Mutations in a nanobody designed against the copper chaperone CopZ

The target was CopZ from Veillonella, a member of a family of small proteins that carry copper within bacterial cells. The site comprised a helical stretch from Glu30 to Gly38, the following loop from Leu39 to Val42, strand residue Leu43, loop residue Lys62 and a second helical surface including Ala71, Lys74 and Thr75. All structures were models of the target–binder complex, and all binding outcomes were predicted from them rather than measured.

Target sequence: MCKDCGCGEDNGVVTKVFTVPGMMCSNCKETVEDASLGLPGVLSAEVDLPEKTATVSFDPAKVSVETITTAIEKTGFEVASVADGVHKHSHGLMGTLKRLFK

Starting nanobody sequence: QVQLVESGGSLVQPGGSLRLSCAASGRTDSLSHMGWFRQAPGKEREFVAAIILSIDLTNYADSAKGRFTLSRDNTKNTVYLQMNSLKPDDTAVYYCAADRRGSGKRGIESPDYWGQGTQVTVSS

The predicted pose of the binder on its target:
């Protein structure tokens, strides 16, 4: 169950990770992020160039995975796969760093 | 800075057609998206249509799909909204909107620039 803080922001928000292996540079990152952010219903888009991923959060009532994929591919890069995203908390980031640190 | 100027708003009969224009001036090479919103009396401003300039991809609100077509000038500084099969519910002030390129912005749902609006009235 989504934590209710009175905002209602987690109801209906979906996060997906798009693997885009052809992204090589910062201009590619900006282009893919802008293409995603131009779609109504997209709330955020963040490219991780080393991982070749675009993490997109969106309202599925307004936009679909197919629409986002099409927008990314029109930038000239193929979407190889789409996976479920993971919620991150600011405190959870600290916990993640502890696990990575071994 | 970018300045957006809308034109083409008019009184039309139900079932009629109208073409809105939005001309952008200033640092237009910094734009990533352009589009249209509208606000009917007593209602919140709502998204109508937008184009992702780098890839020429248009998106429409459900209320506009099939009736409205967003297009642009070859110079990429002007966008048009062709509105067909107009209904009284389409009566609103139509605002041009645009976003800047680059990371950190929240996308077309929170535009960086707005025009002053142009009135469209659909009435018998």

Residues were numbered sequentially along each chain, without an antibody numbering scheme. The 124-residue binder met the site through its three complementarity-determining regions (CDRs) and framework residue Phe47. Each variant was built on and compared with the incumbent, the best design up to that point. All mutations were in the binder.

The CDR3 mutation p.Lys105Thr was predicted to impair binding. The lysine had only grazed target Leu37, and the threonine made similarly marginal contact with target Leu43 and Ser44, while binder Ile55 lost its contact with target Thr75. Loss of the positive charge or a change in the loop may have mattered, but these contacts gave no clear explanation.

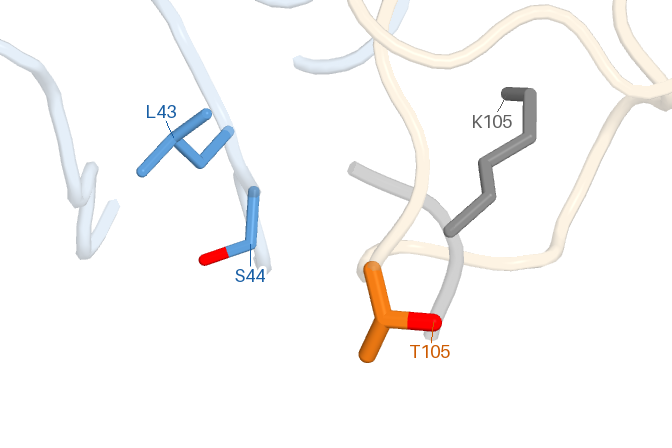
The p.Lys105Thr mutation near target Leu43 and Ser44, with the old binder laid onto the new pose, the old side chain gray, the new one orange and target residues blue. Here and below, any dashes link polar atoms that lie close in one sampled model; a bond that most other predictions lack is treated as absent in the text.

In CDR2, p.Leu57Ile + p.Asn59Asp was strongly disfavored by the calculation. Binder Leu57 had rested against target Ala71 and Lys74, and Asn59 against target Pro40, but the variant could not be placed reliably. Branching nearer the backbone at 57 or a charge beside the nonpolar proline could each have been responsible.

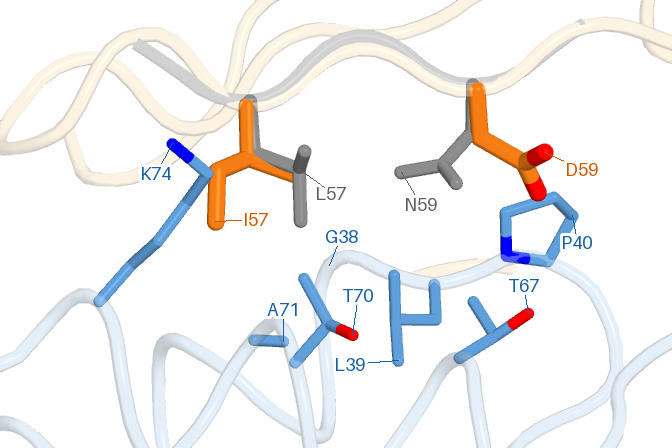
The p.Leu57Ile + p.Asn59Asp variant laid onto the earlier pose, near target Pro40, Ala71 and Lys74.

The combination p.Ile55Gln + p.Arg106Tyr was predicted to impair binding severely. Ile55 in CDR2 had covered target Ala71, Lys74 and Thr75, whereas Arg106 in CDR3 had merely brushed target Leu37 and Leu43. No dependable pose emerged. A polar amide might suit that largely nonpolar contact poorly, although the two mutations were not separated.

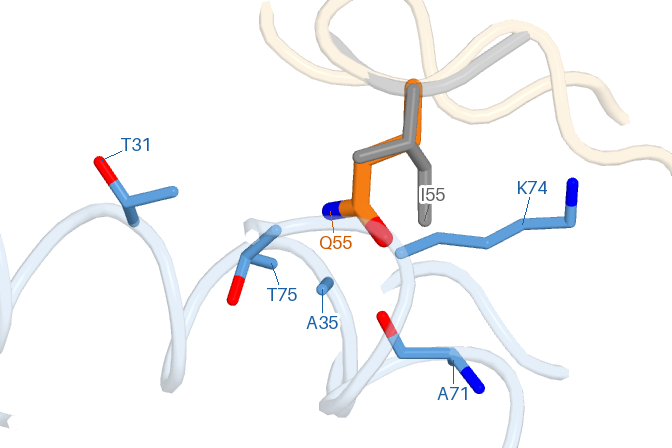
The p.Ile55Gln mutation near target Ala71, Lys74 and Thr75, with the variant laid onto the earlier pose.

The calculation strongly disfavored p.Glu109Tyr in CDR3. The glutamate had lain against target Pro40, hydrogen-bonded to the backbone of target Gly41 and formed a salt bridge with target Lys62. With tyrosine the binding mode became uncertain, plausibly because a bulky, neutral ring could not replace the carboxylate.

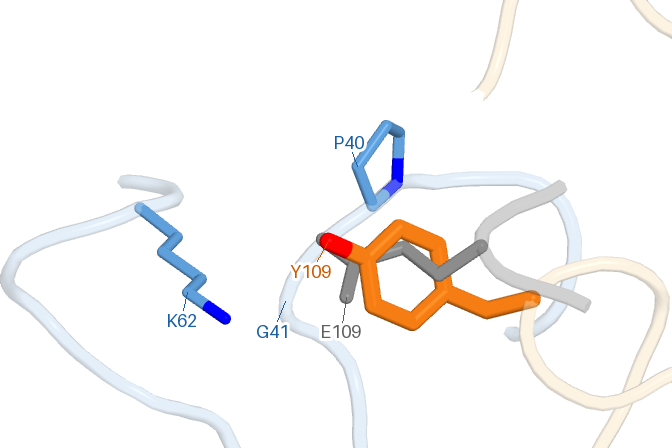
The p.Glu109Tyr mutation near target Pro40, Gly41 and Lys62.

With p.Ser103His, predicted binding was essentially unchanged. Neither side chain at this CDR3 position made persistent contact with the target, which probably explained the tolerance. The starting design remained the incumbent.

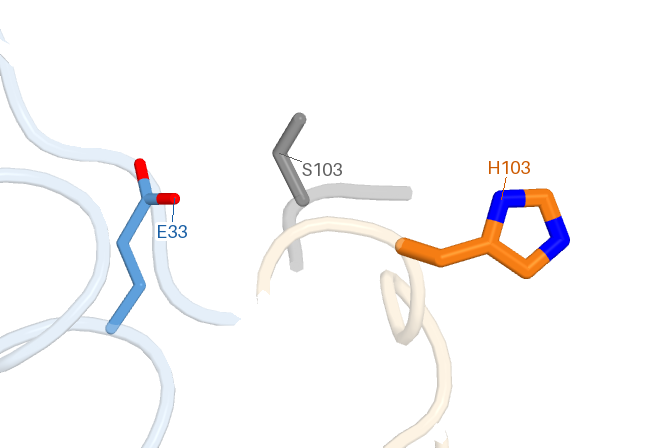
The p.Ser103His mutation near target Glu33.

The variant p.Thr58Ile + p.Lys105Tyr was disfavored by the calculation. Thr58 in CDR2 had no lasting target contact, and Lys105 only skimmed target Leu37. The variant's pose was too uncertain to show what either replacement did.

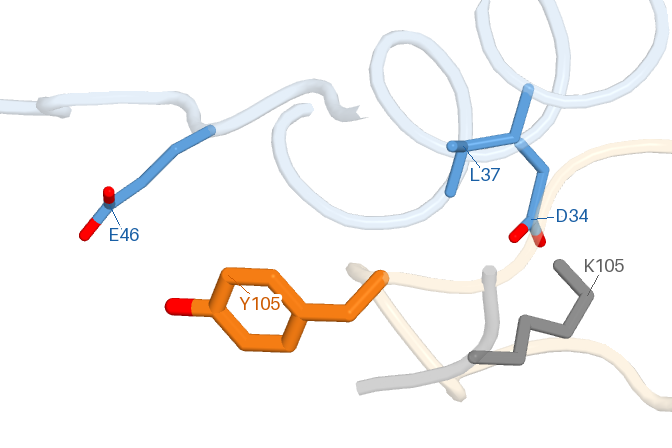
The p.Lys105Tyr mutation near target Asp34, Leu37 and Glu46, with the double variant laid onto the earlier pose.

On its own, p.Lys105Tyr was predicted to impair binding, and it too yielded no reliable pose. The mutation at 58 was therefore not needed for a loss. Both threonine and tyrosine removed a flexible, positively charged side chain, suggesting that the lysine contributed something beyond its faint contact with target Leu37.

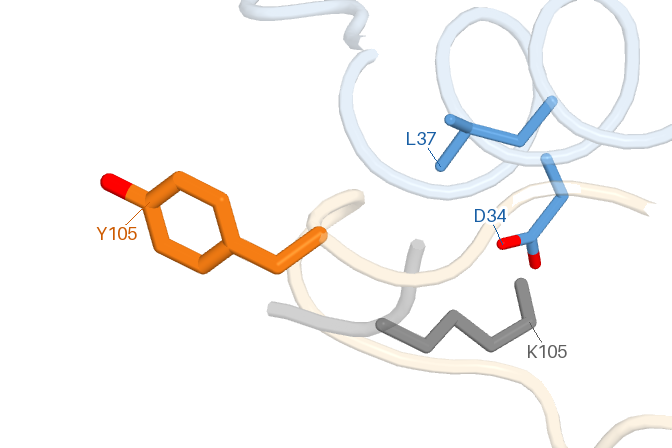
The p.Lys105Tyr variant laid onto the earlier pose, near target Asp34 and Leu37.

In CDR1, p.His33Lys was heavily disfavored by the calculation. The histidine had hydrogen-bonded to the backbone of target Asp34 and Gly38 while lying against target Leu37 and Gly38. The variant could not be positioned with confidence. Lysine can also donate hydrogen bonds, but probably could not reproduce the fit of a compact, rigid ring against the end of the helix.

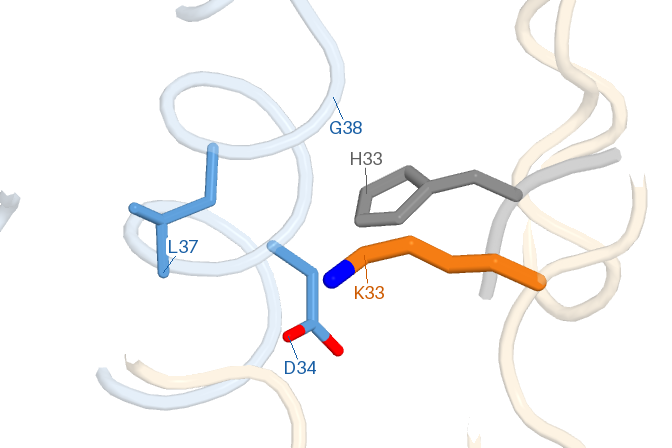
The p.His33Lys mutation near target Asp34, Leu37 and Gly38.

The CDR2 mutation p.Leu57Met was predicted to improve binding. Leucine had contacted target Ala71 and Lys74, whereas methionine contacted Ala71 and Leu39 in this model. Its unbranched, flexible side chain may have adapted better to the nonpolar surface between the target's loop and second helix. This variant became the incumbent.

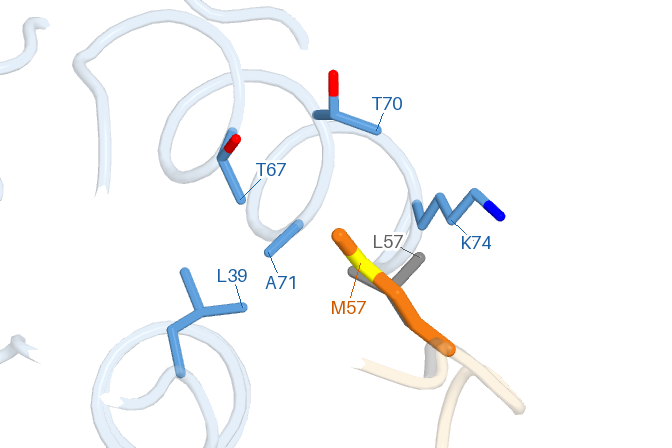
The p.Leu57Met mutation near target Leu39, Ala71 and Lys74.

Adding p.Ser32Ala in CDR1 was favored by the calculation. Both serine and alanine sat against target Asp34, so the gain did not come from a new partner. The serine had shown no hydrogen bond to the target, and removing its hydroxyl may have avoided the cost of partly burying a polar group. The new incumbent carried Ala32 and Met57.

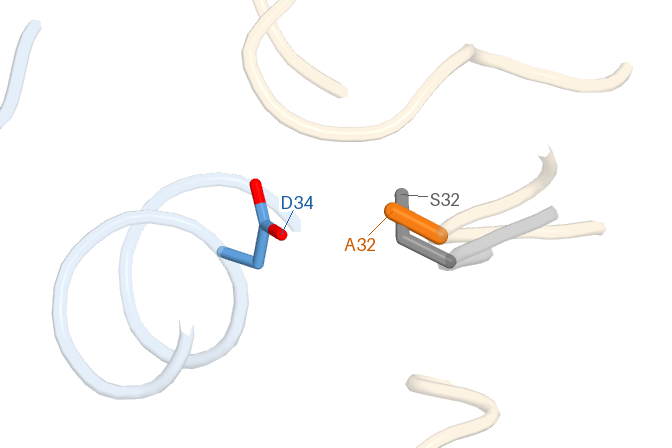
The p.Ser32Ala mutation beside target Asp34.

In CDR3, p.Lys105Tyr + p.Gly107Thr was predicted to impair binding greatly. Both original residues had lain at the fringe of target Leu37. The tyrosine lightly touched target Leu37 and Leu43, the threonine settled against Leu43, and binder Ile108 picked up contact with target Pro40. However, binder Glu109 lost its hydrogen bond to the target Gly41 backbone, suggesting that the added packing came with a less favorable loop position.

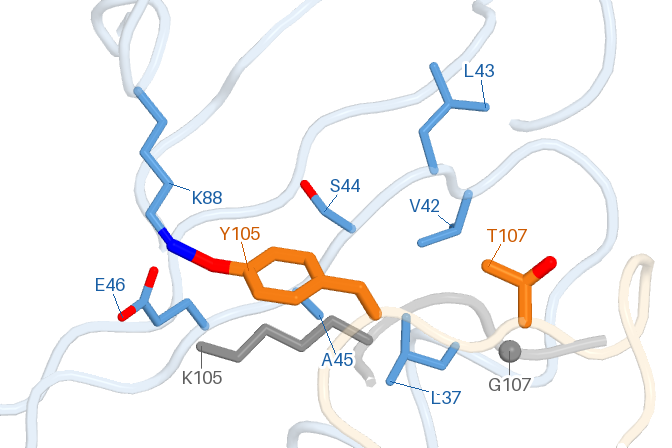
The p.Lys105Tyr + p.Gly107Thr mutations near target Leu37, Val42, Leu43 and Ser44.

The single mutation p.Glu109Trp was strongly disfavored. Tryptophan kept contact with target Pro40 but lost the Gly41 hydrogen bond and the Lys62 salt bridge. Binder Ile108 also lost its backbone hydrogen bond to target Leu37 and its contact with Gly38. Binder Met57 shifted from target Lys74 to Leu39, and binder Arg101 gained a hydrogen bond to target Asn27, without offsetting the predicted loss. As with tyrosine, an aromatic ring appeared unable to anchor this part of CDR3.

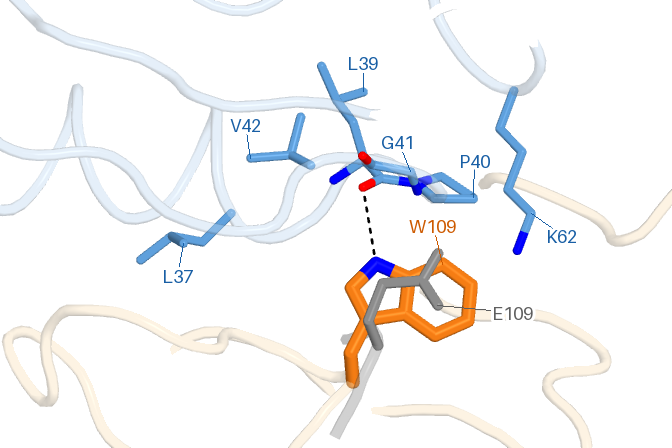
The p.Glu109Trp mutation near target Leu37, Pro40, Gly41 and Lys62.

The calculation favored p.Asp99Ser + p.Arg100Glu, near the start of CDR3. Neither original residue had engaged the target consistently. Ser99 did not either, and Glu100 only grazed target Asp34, a like charge, while binder Ile108 gained contact with target Pro40. An indirect effect on the loop was possible, but the contacts explained little and neither mutation could be credited alone. Both joined Ala32 and Met57 in the incumbent.

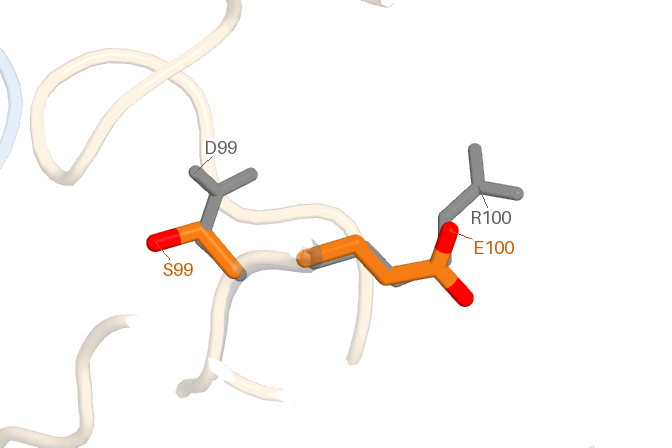
The p.Asp99Ser + p.Arg100Glu mutations, with no target residue close enough to be drawn.

Binding was predicted to be impaired by p.Ile108Trp in CDR3. The isoleucine had formed a backbone-to-backbone hydrogen bond with target Leu37 and covered target Gly38 and Pro40. Tryptophan instead touched Gly38 and hydrogen-bonded to its backbone. Although binder Met57 reached target Leu39, binder Glu109 lost its contacts with target Pro40 and Gly41, including the hydrogen bond. The large ring probably displaced its neighbor from the target loop.

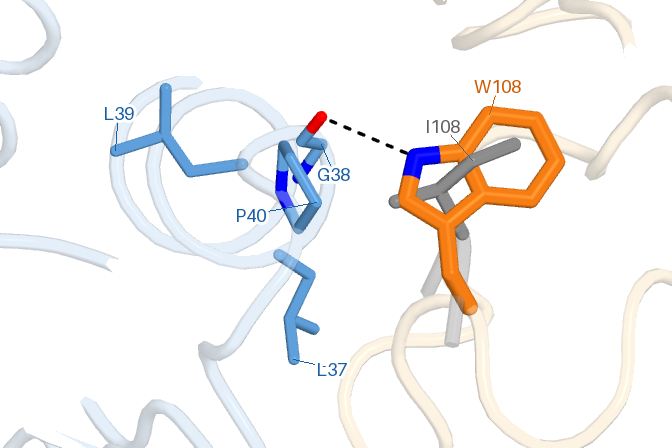
The p.Ile108Trp mutation near target Leu37, Gly38, Leu39 and Pro40.

The pair p.Gly107Thr + p.Ile108Leu was disfavored by the calculation. Leucine preserved the isoleucine's contacts, the threonine met target Leu43, and binder Met57 reached target Leu39. Yet binder Glu109 again lost its packing against target Pro40 and Gly41 and its hydrogen bond to the latter. Modest changes in shape here thus seemed able to disturb the adjacent anchor.

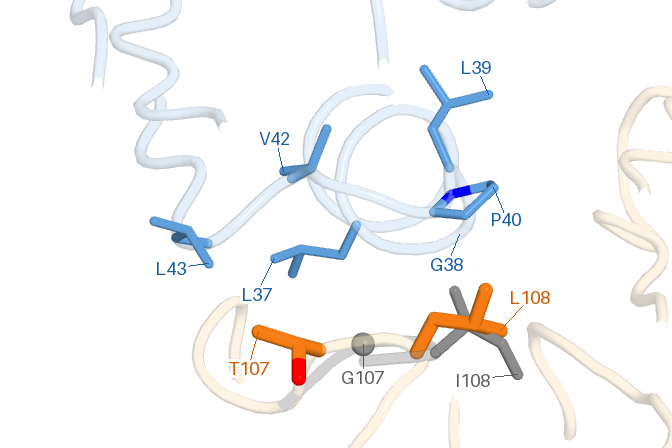
The p.Gly107Thr + p.Ile108Leu mutations near target Leu37, Gly38, Pro40 and Leu43.

For p.Ile108Leu + p.Ser110Asn, the calculation predicted impaired binding. Leu108 retained the backbone hydrogen bond to target Leu37 and the contact with Gly38, but not that with Pro40. Binder Glu109 exchanged contact with target Pro40 for Leu43, and neither residue at 110 held a target contact. Poorer coverage of the proline was a plausible cause, though leucine was not tested alone.

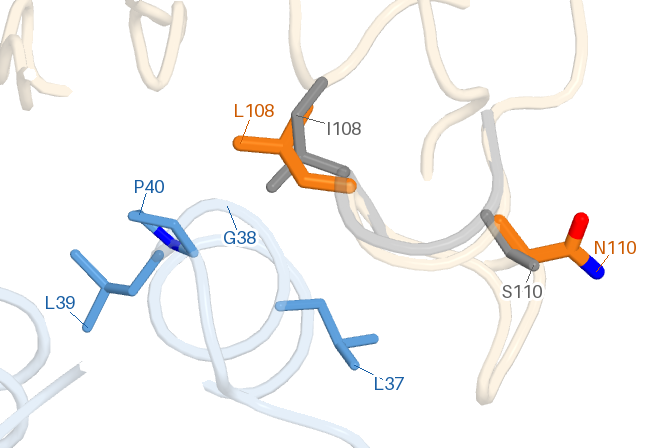
The p.Ile108Leu + p.Ser110Asn mutations near target Leu37, Gly38, Leu39 and Pro40.

Taken alone, p.Gly107Thr was disfavored. The glycine had scarcely reached target Leu37, whereas threonine lay against target Leu43. Binder Met57 gained contact with target Leu39, but binder Glu109 lost its packing against target Gly41. Glycine's small size or backbone freedom may have helped to seat the next two residues, outweighing the value of an extra contact.

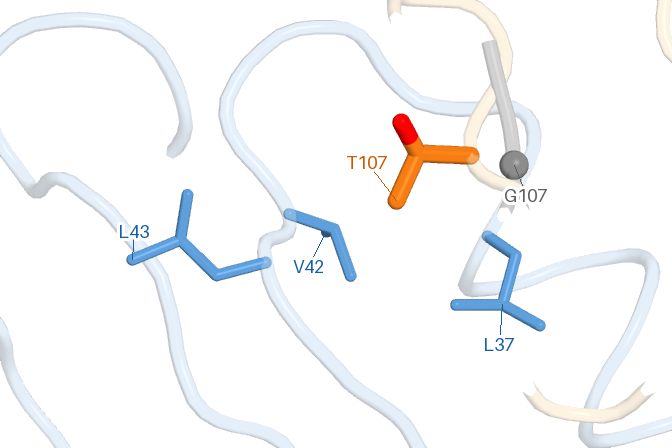
The p.Gly107Thr mutation near target Leu37, Val42 and Leu43.

The variant p.Ile52Pro + p.Gly107Ser was predicted to impair binding severely. Ile52 in CDR2 had covered target Ala35, Gly38 and Leu39, while proline contacted only target Asp34. Ser107 touched target Leu43 and hydrogen-bonded to the Val42 backbone. Binder Ser54 and Asn59 gained hydrogen bonds to target Asp34 and the Gly38 backbone, respectively, and binder Met57 reached target Ala35. However, binder Ala32 left target Asp34, and binder Ile55 left target Ala71 and Lys74. New polar contacts apparently could not repay the lost nonpolar packing, though the share of each mutation was unresolved.

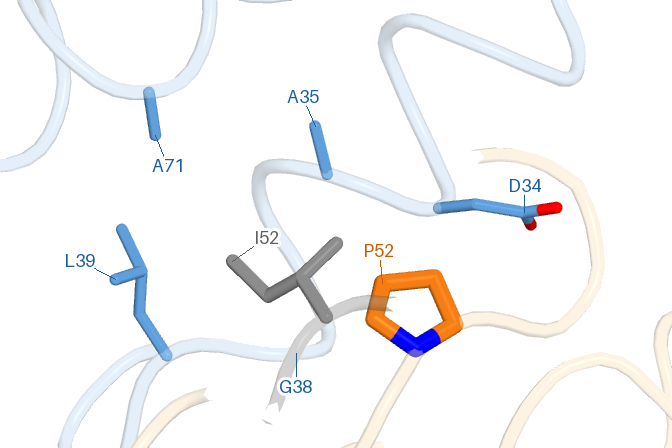
The p.Ile52Pro mutation near target Asp34, Ala35, Gly38 and Leu39.

The calculation disfavored p.Met57Leu + p.Lys105Tyr. The restored leucine contacted target Ala71 and Lys74, as methionine did in the incumbent. Tyr105 traded the lysine's light contacts with target Leu37 and Leu43 for packing against target Ser44 and Phe101, and binder Gly104 gained a backbone hydrogen bond to target Ala45. These additions did not explain the outcome, but it agreed with the earlier separate preferences for Met57 and Lys105.

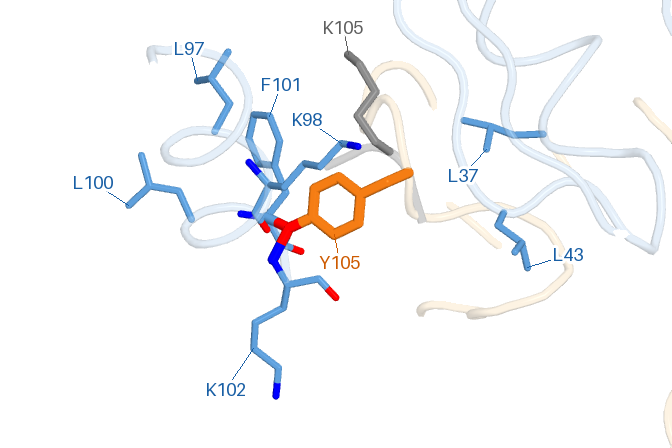
The p.Lys105Tyr mutation near target Leu37, Leu43 and Phe101, with the old binder laid onto the new pose.

The best design overall carried p.Ser32Ala + p.Leu57Met + p.Asp99Ser + p.Arg100Glu. It was strongly favored over the starting nanobody by the calculation, and its interface was predicted with confidence.

Final nanobody sequence: QVQLVESGGSLVQPGGSLRLSCAASGRTDSLAHMGWFRQAPGKEREFVAAIILSIDMTNYADSAKGRFTLSRDNTKNTVYLQMNSLKPDDTAVYYCAASERGSGKRGIESPDYWGQGTQVTVSS

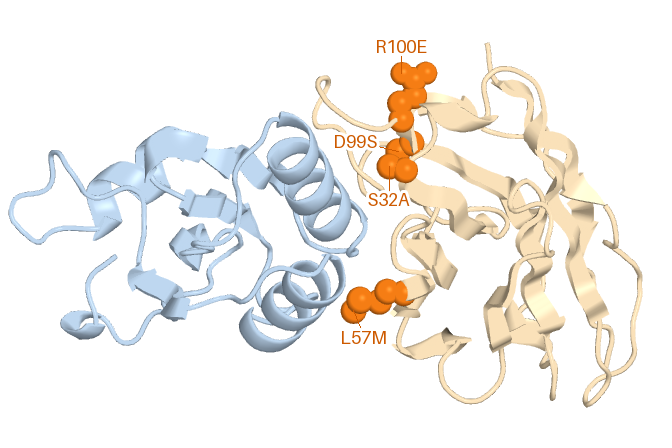
The final complex, with the target pale blue, the binder pale orange and side chains that differ from the start shown as orange spheres.

Against this target, the predictions favored nonpolar CDR2 side chains over the two helices, with binder Ile52 on target Ala35, Gly38 and Leu39, and binder Ile55 and a flexible Met57 on target Ala71 and Lys74. In CDR1 they favored a small nonpolar residue at 32 beside target Asp34 and a histidine at 33 bonded to the helix backbone. In CDR3 they favored Lys105, a glycine at 107, an isoleucine at 108 over target Gly38 and Pro40, and a glutamate at 109 reaching target Gly41 and Lys62. Ser99 and Glu100 were favored as a pair, and position 103 tolerated histidine. The modeled interface also included binder Phe47 and Asn59 against target Pro40, a salt bridge from binder Arg101 to target Glu30 and a backbone hydrogen bond from binder Gly102 to target Asp34, none of which was varied alone. The predictions argued against lysine at 33, threonine or tyrosine at 105, aromatic residues at 108 or 109, and added contacts at the rim that came at the expense of CDR2 packing or the hold of binder Glu109 on the target loop.